A helical binder at this site must fit a surface made largely of strands and loops, where aromatic rings lie among hydroxyls, backbone groups and charges of both signs. The chemical problem is to cover the nonpolar patches while leaving the polar groups with suitable partners. The target is the shikimate transporter of Salmonella enterica, or possibly one domain of it, and the binder is a 63-residue minibinder that presents two helices. Every structure and binding outcome here is computed, not measured.

Target sequence: MPFTTVFCIFINLGLGETINLAKNAVPATRRVNSKPLSGDITLWASDVEAISADAVGEITDNGTMASANTPGWWRVSVSNSDSVADFPTYPDGSKLYSYGYMFVEKIGEVWFQHYYAHMGANAKRQDWGTEPNTSRPWVIDYNTANKPSAGDVGALPITGGCLNGRFRRNDKSGKKCRPGDTAG

Starting binder sequence: SQKQKDLNENRARLKNVQKSLAEDEAKLASGEGTENTKRMATDDKAYIVDLQAAIARLEAELA

Co-folded model of the target and the binder:
Amino acid sequence: MPFTTVFCIFINLGLGETINLAKNAVPATRRVNSKPLSGDITLWASDVEAISADAVGEITDNGTMASANTPGWWRVSVSNSDSVADFPTYPDGSKLYSYGYMFVEKIGEVWFQHYYAHMGANAKRQDWGTEPNTSRPWVIDYNTANKPSAGDVGALPITGGCLNGRFRRNDKSGKKCRPGDTAG
Amino acid sequence: SQKQKDLNENRARLKNVQKSLAEDEAKLASGEGTENTKRMATDDKAYIVDLQAAIARLEAELA
Repeated sequence: MPFTTVFCIFINLGLGETINLAKNAVPATRRVNSKPLSGDITLWASDVEAISADAVGEITDNGTMASANTPGWWRVSVSNSDSVADFPTYPDGSKLYSYGYMFVEKIGEVWFQHYYAHMGANAKRQDWGTEPNTSRPWVIDYNTANKPSAGDVGALPITGGCLNGRFRRNDKSGKKCRPGDTAG
Repeated sequence: SQKQKDLNENRARLKNVQKSLAEDEAKLASGEGTENTKRMATDDKAYIVDLQAAIARLEAELA
């Protein structure tokens, strides 16, 4: 046999670079999020603790808002808001528009629920525990879709009213306000 | 696709909101409606317009 060595054979065949490429390749036993790189990998939003682009659930008639116990966006598709016992409700007993989306988050032991009605009304609540809020009242935002009244901000309405004993509005009747009278 | 999912969801929601509106209008026609019933019907009508526009846009994008 000629004086050829195993090393010379590798170099003459151009395998030196092939060996280096193989050494530097990512092994198929490498994992991404505990998924082996033995083929194409699908990553979901939950694999990276992201918020899904899809709604994670839906509230419908006869459900509860508190049952939204998965962080993410929830569809709210309620045709009869009286069928949802914990539906966001104004202080006068009327309900927010019953189609919209609710954002749910859990941070430590705190649950957050923030409802966005399609027409722009907002309601939010938060509580502590293993379940989303079932006992705390909704807090409803004033905005251009839910303007405050004069009474809500401690003001006199345009129609007038009483200040606590120090001011009278004279109308045609000339009536007086007394301490303890309620401004309307 | 995500656009096809969005189209399917908007179509389903449109059917639900149209049903909600029909029920509210029936209550109002029978004299059983409240001021809340009127507000809901007004909002349903506005949402139907928005849903129809969104559906038309998605249909054009998927064509």

Each round mutates the working design, the best binder so far. Residues belong to the binder unless identified as the target's.

## Round 1: position 17

The predicted interface for Val17 to Ala is likely far worse than that of the working design. Val17, in helix 1, packs against target Tyr99, and the variant cannot be placed with confidence. Alanine probably offers the ring too little nonpolar surface.

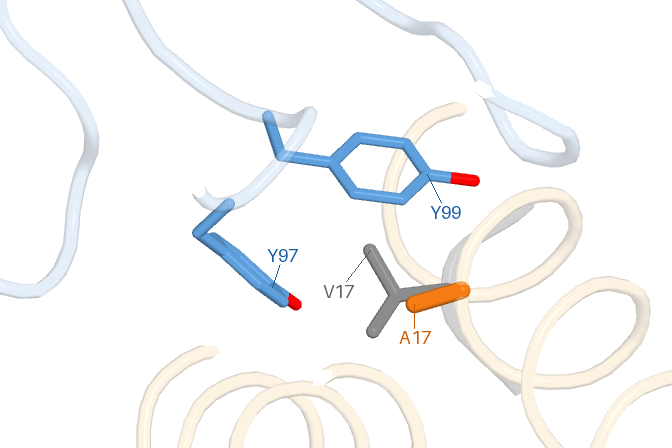
Val17 to Ala near target Tyr97 and Tyr99, with the old side chain gray, the new one orange and target residues blue. In every panel, a dashed line is a polar contact in that particular model; only those that persist from model to model count as bonds in the text.

## Round 2: position 36

If Asn36 is changed to Gln, predicted binding goes up. Asn36, in helix 2, only grazes target Ser94 and Lys95. Glutamine hydrogen-bonds to target Ser81 and the Lys95 backbone and packs against Lys95, presumably helped by its longer reach. Met40 also gains contact with target Tyr99. Gln36 is carried forward.

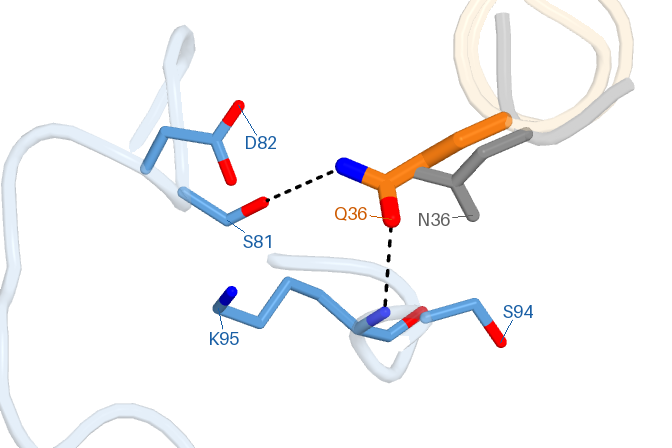
Asn36 to Gln with target Ser81, Ser94 and Lys95.

## Round 3: positions 16, 23, 36 and 46

Given Asn16 to Trp, Glu23 to Gln, Gln36 to Thr and Ala46 to Tyr, the variant is expected to bind far less well than the working design. Trp16 loses the backbone hydrogen bond and most of the packing that Asn16 has with target Tyr99. Thr36 holds target Lys95 but loses Ser81. Position 23 still skims target Ser79, and position 46 still rests on target Met119. No single mutation can be blamed.

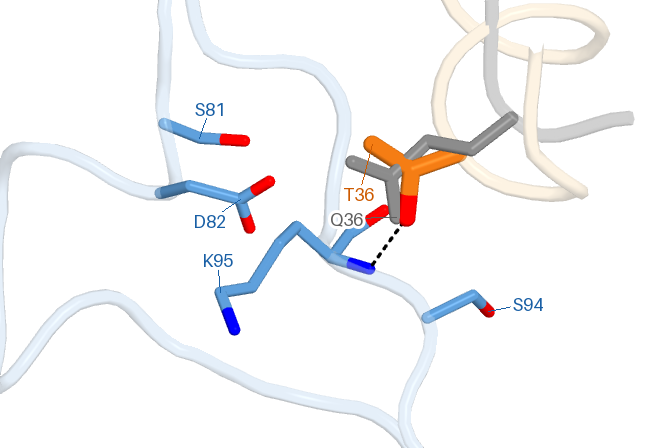
Gln36 to Thr with target Ser81, Ser94 and Lys95.

## Round 4: positions 5, 9, 13 and 23

For the variant with Lys5 to Met, Glu9 to Ser, Arg13 to Lys and Glu23 to Lys, predicted binding deteriorates sharply, and no reliable pose emerges. In the working design, Lys5 and Glu9 form salt bridges with target Asp54 and Arg75, respectively. Arg13 hydrogen-bonds to target Tyr101 and the backbone of Val76 and Gly100, a network that lysine's single amino group is unlikely to reproduce. These effects cannot be separated.

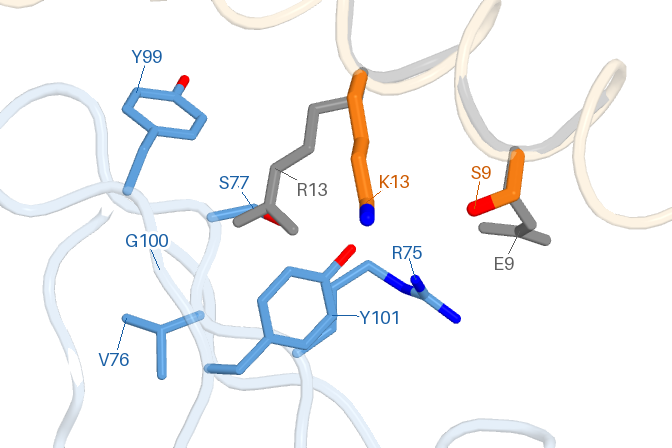
Arg13 to Lys and Glu9 to Ser, laid onto the earlier pose, with target Arg75, Val76, Gly100 and Tyr101.

## Round 5: positions 13, 16, 20 and 43

With Arg13 to His, Asn16 to His, Ser20 to Asp and Asp43 to Phe, the modelled interface is likely much poorer, and its arrangement is uncertain. Histidine lacks the reach of Arg13, and Asp20 puts a charge where serine fits against target Ser79 and Tyr99. The contacts of Asn16 with target Tyr99, and of Asp43 with target Tyr97 and Met119, are also at stake, so the cause is unresolved.

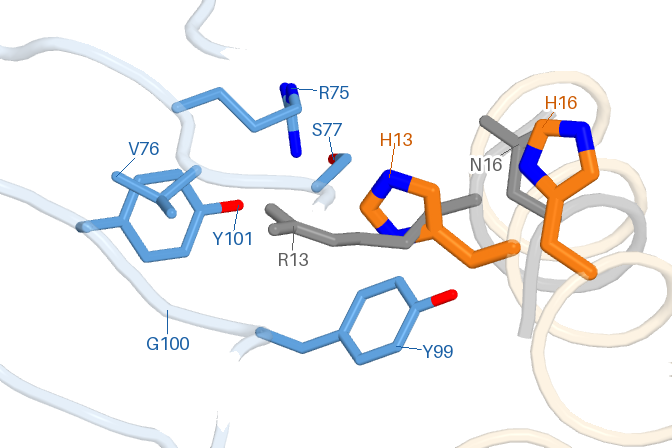
Arg13 to His and Asn16 to His with target Val76, Tyr99, Gly100 and Tyr101.

## Round 6: position 39

If Arg39 becomes Tyr, predicted binding drops steeply, leaving no dependable pose. Arg39, in helix 2, hydrogen-bonds to target Ser94. A rigid ring may suit this loop less than a flexible, charged chain, although that bond alone hardly explains so large a loss.

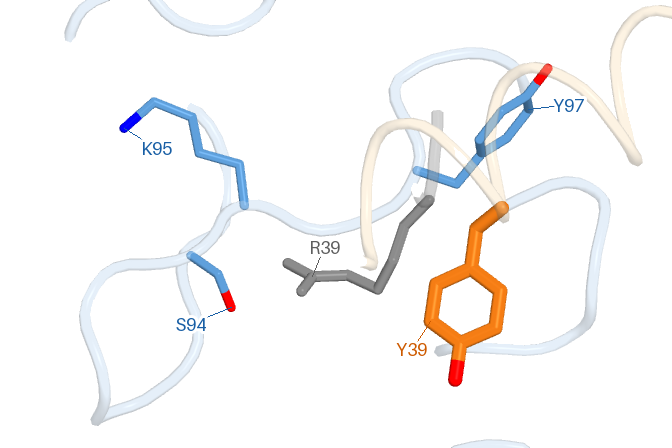
Arg39 to Tyr with target Ser94, Lys95 and Tyr97.

## Round 7: position 47

Given Tyr47 to Glu, the variant is expected to fall short of the working design in binding. Tyr47, in helix 2, packs against target Tyr97, Tyr99 and His118. Glutamate adds a hydrogen bond to His118 but loses Tyr99, suggesting that broad aromatic coverage is worth more here.

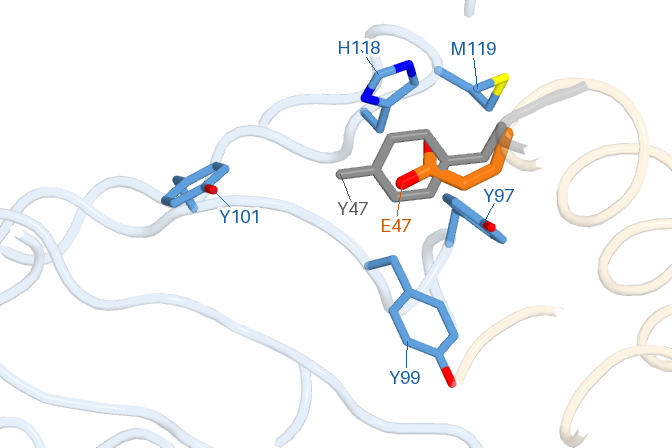
Tyr47 to Glu with target Tyr97, Tyr99 and His118.

## Round 8: position 44

For Asp44 to Ile, predicted binding worsens greatly, and the binder finds no convincing placement. Asp44, in helix 2, both packs against and hydrogen-bonds to target Tyr97. Isoleucine's branched hydrocarbon cannot accept that bond and may leave the tyrosine hydroxyl unpaired.

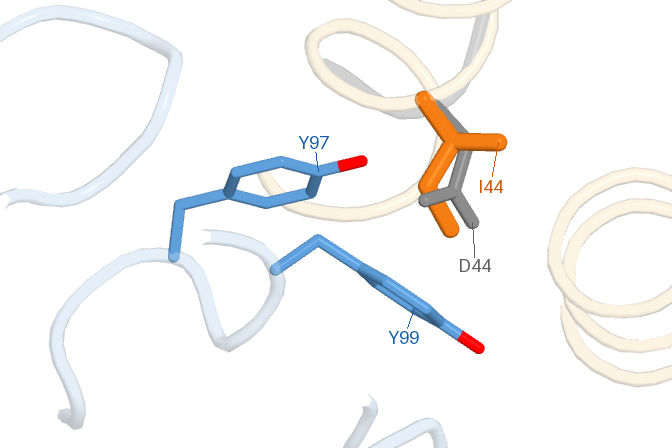
Asp44 to Ile, laid onto the earlier pose, with target Tyr97 and Tyr99.

## Round 9: positions 13, 36, 39 and 44

The predicted interface for Arg13 to Lys, Gln36 to Leu, Arg39 to Glu and Asp44 to Ser is likely far worse, with no trustworthy pose. All four original residues make hydrogen bonds: Arg13 with the target's strands, Gln36 with target Ser81 and Lys95, Arg39 with target Ser94, and Asp44 with target Tyr97. Disturbing several at once plausibly explains the result.

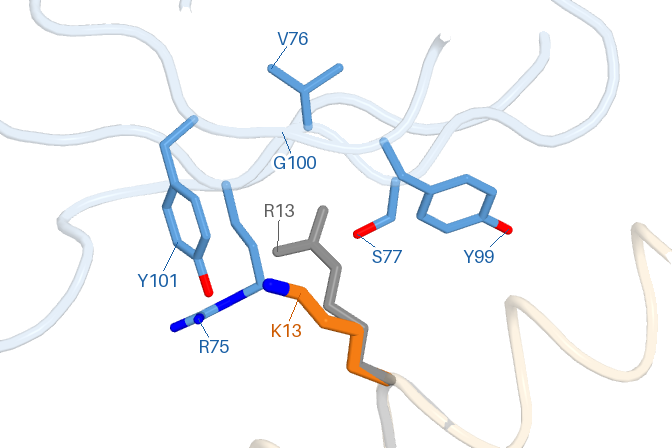
Arg13 to Lys, laid onto the earlier pose, with target Val76, Gly100 and Tyr101.

## Round 10: position 9

If Glu9 is replaced by Ile, predicted binding stays about flat. The salt bridge from helix 1 to target Arg75 gives way to a marginal contact, so this ion pair appears dispensable, perhaps because water competes for both charges. The working design keeps Glu9.

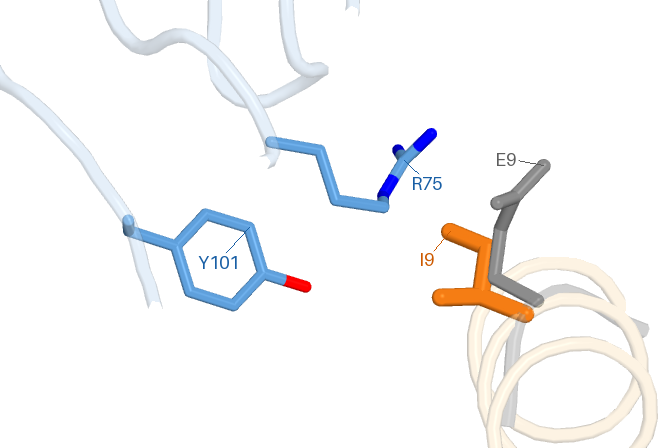
Glu9 to Ile with target Arg75 and Tyr101.

## Round 11: positions 9, 16, 39 and 47

Given Glu9 to Ile, Asn16 to Met, Arg39 to Gln and Tyr47 to Lys, the variant is expected to bind far worse, and its pose is unresolved. Ile9 is tolerated alone, which points toward the other mutations. They alter residues that touch target Tyr99, Ser94 and the Tyr97–Tyr99–His118 cluster, respectively.

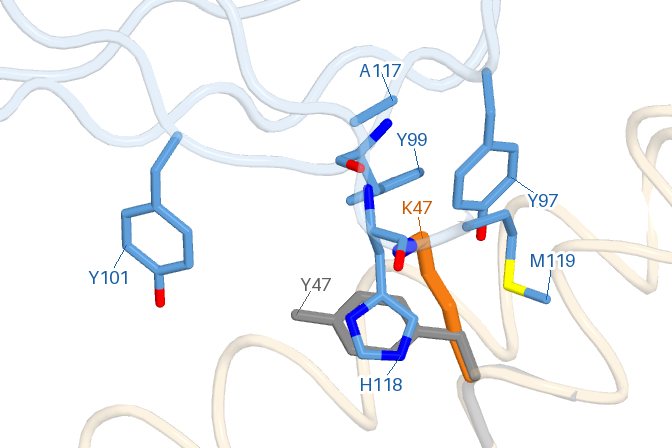
Tyr47 to Lys, laid onto the earlier pose, with target Tyr97, Tyr99 and His118.

## Round 12: position 16

For Asn16 to Pro, predicted binding deteriorates greatly. The backbone hydrogen bond to target Tyr99 disappears, packing there becomes marginal, and Ser20 loses contact with target Ser79. Proline may distort helix 1. Trp16 loses the same bond in round 3, so fit against Tyr99 may also matter.

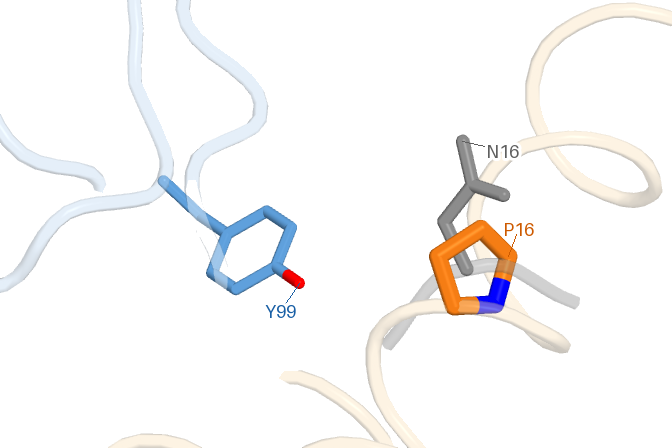
Asn16 to Pro with target Tyr99.

## Round 13: position 50

The modelled interface for Asp50 to Ala is likely worse. Asp50, in helix 2, packs against and hydrogen-bonds to target His118, whereas alanine makes no lasting contact. Tyr47 picks up a bond to His118 and Ser20 one to the target Ser79 backbone, but Arg13 loses both its bonds to the target backbone. Asp50 may therefore help position the whole binder.

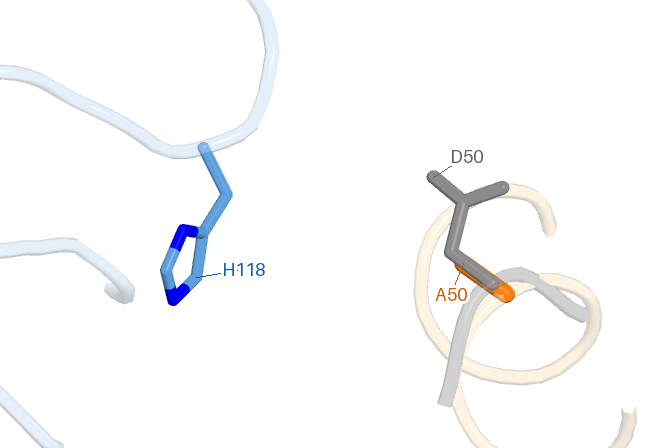
Asp50 to Ala with target His118.

## Round 14: position 46

If Ala46 becomes Ser, predicted binding stays essentially level. Both residues pack against target Met119 from helix 2, and the added hydroxyl finds no hydrogen-bond partner on the target. Ala46 is retained.

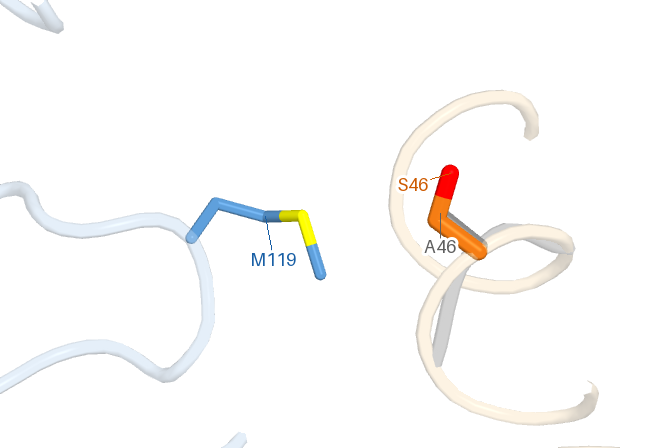
Ala46 to Ser with target Met119.

## Round 15: position 24

Given Asp24 to His, the variant is expected to surpass the working design in binding. Asp24, in helix 1, has no consistent target contact. Histidine hydrogen-bonds to the backbone of target Ser79, plausibly because its ring reaches farther and can act as a donor. Met40 shifts from target Tyr99 to Lys95. His24 joins the working design.

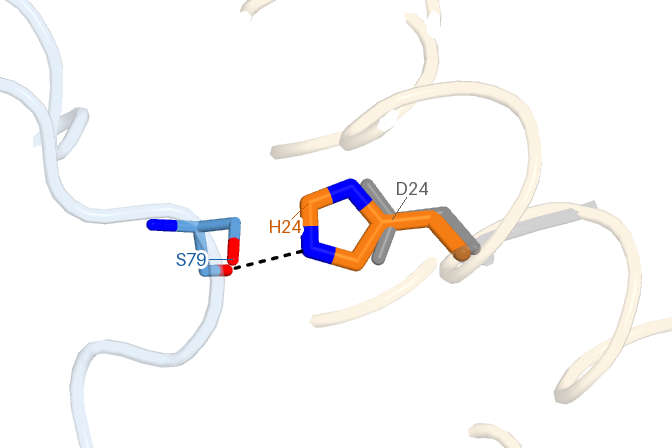
Asp24 to His with target Ser79.

## Round 16: positions 9, 24, 43 and 50

For Glu9 to Asp, His24 to Ala, Asp43 to Ile and Asp50 to Gln, predicted binding falls heavily, and no clear pose remains. Ala24 cannot make histidine's bond to target Ser79, and Gln50 removes the charge beside target His118. The residues facing target Arg75, Tyr97 and Met119 also change, so individual costs are unknown.

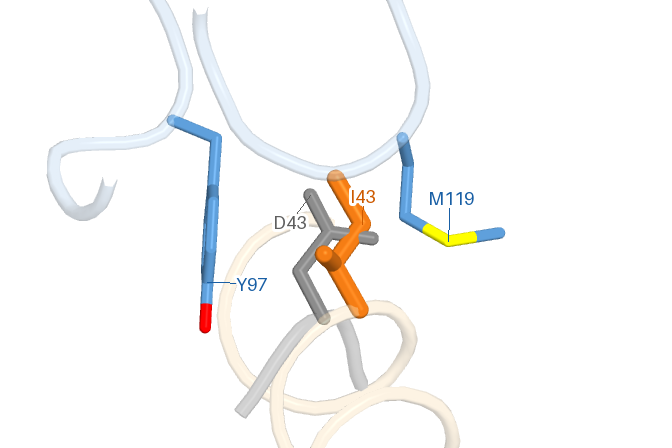
Asp43 to Ile with target Tyr97 and Met119.

## Round 17: positions 2, 43, 60 and 61

The predicted interface for Gln2 to Arg, Asp43 to Trp, Ala60 to Lys and Glu61 to Ala is likely better, and all four are kept. Arg2 turns a hydrogen bond with target Asp54 into a salt bridge. The broad ring of Trp43 adds target Leu96 to the existing packing on Tyr97 and Met119. Positions 60 and 61 make no steady target contact before or after. His24 and Met40 gain packing on target Ser79, Met40 returns from target Lys95 to Tyr99, and Gln36 loses its bond to target Ser81. Arg2 and Trp43 are plausible contributors, but neither is tested alone.

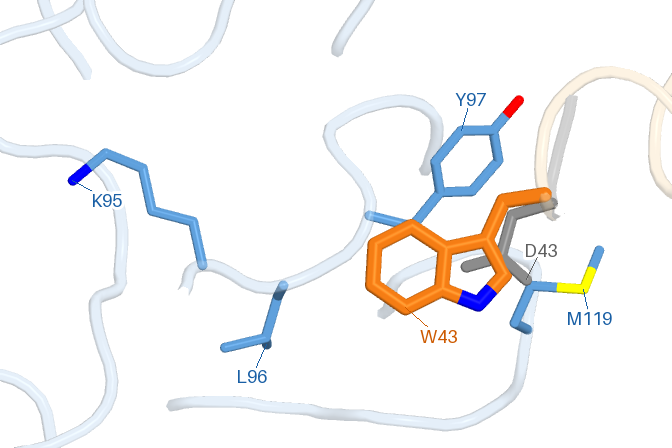
Asp43 to Trp with target Leu96, Tyr97 and Met119.

## What the predictions favor

The best design is that of round 17, which carries Arg2, His24, Gln36, Trp43, Lys60 and Ala61. Its interface is modelled with confidence, and it is predicted to bind far better than the starting design.

Final binder sequence: SRKQKDLNENRARLKNVQKSLAEHEAKLASGEGTEQTKRMATWDKAYIVDLQAAIARLEKALA

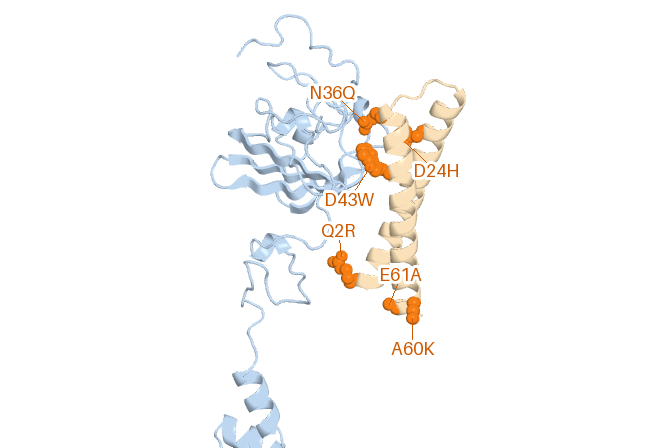
The final complex, with the target pale blue, the binder pale orange and side chains that differ from the start as orange spheres.

The predictions favor close packing around target Tyr97 and Tyr99, with nonpolar Val17, aromatic Tyr47 and Asn16 alongside. They also favor carboxylates at positions 44 and 50 to pair with target Tyr97 and His118, and polar residues long enough to reach the target's loop backbone, as His24 and Gln36 do. Arg39 is preferred to tyrosine, although it makes no steady contact in the final model.

Arg13, which bonds to the target's strand backbone, and the additions Arg2 and Trp43 are supported only by combined mutations. Position 9 tolerates isoleucine, and position 46 tolerates serine. The predictions argue against shrinking Val17, placing proline at position 16, trading the Tyr47 ring for a charge, or replacing Asp44 or Asp50 with a nonpolar side chain.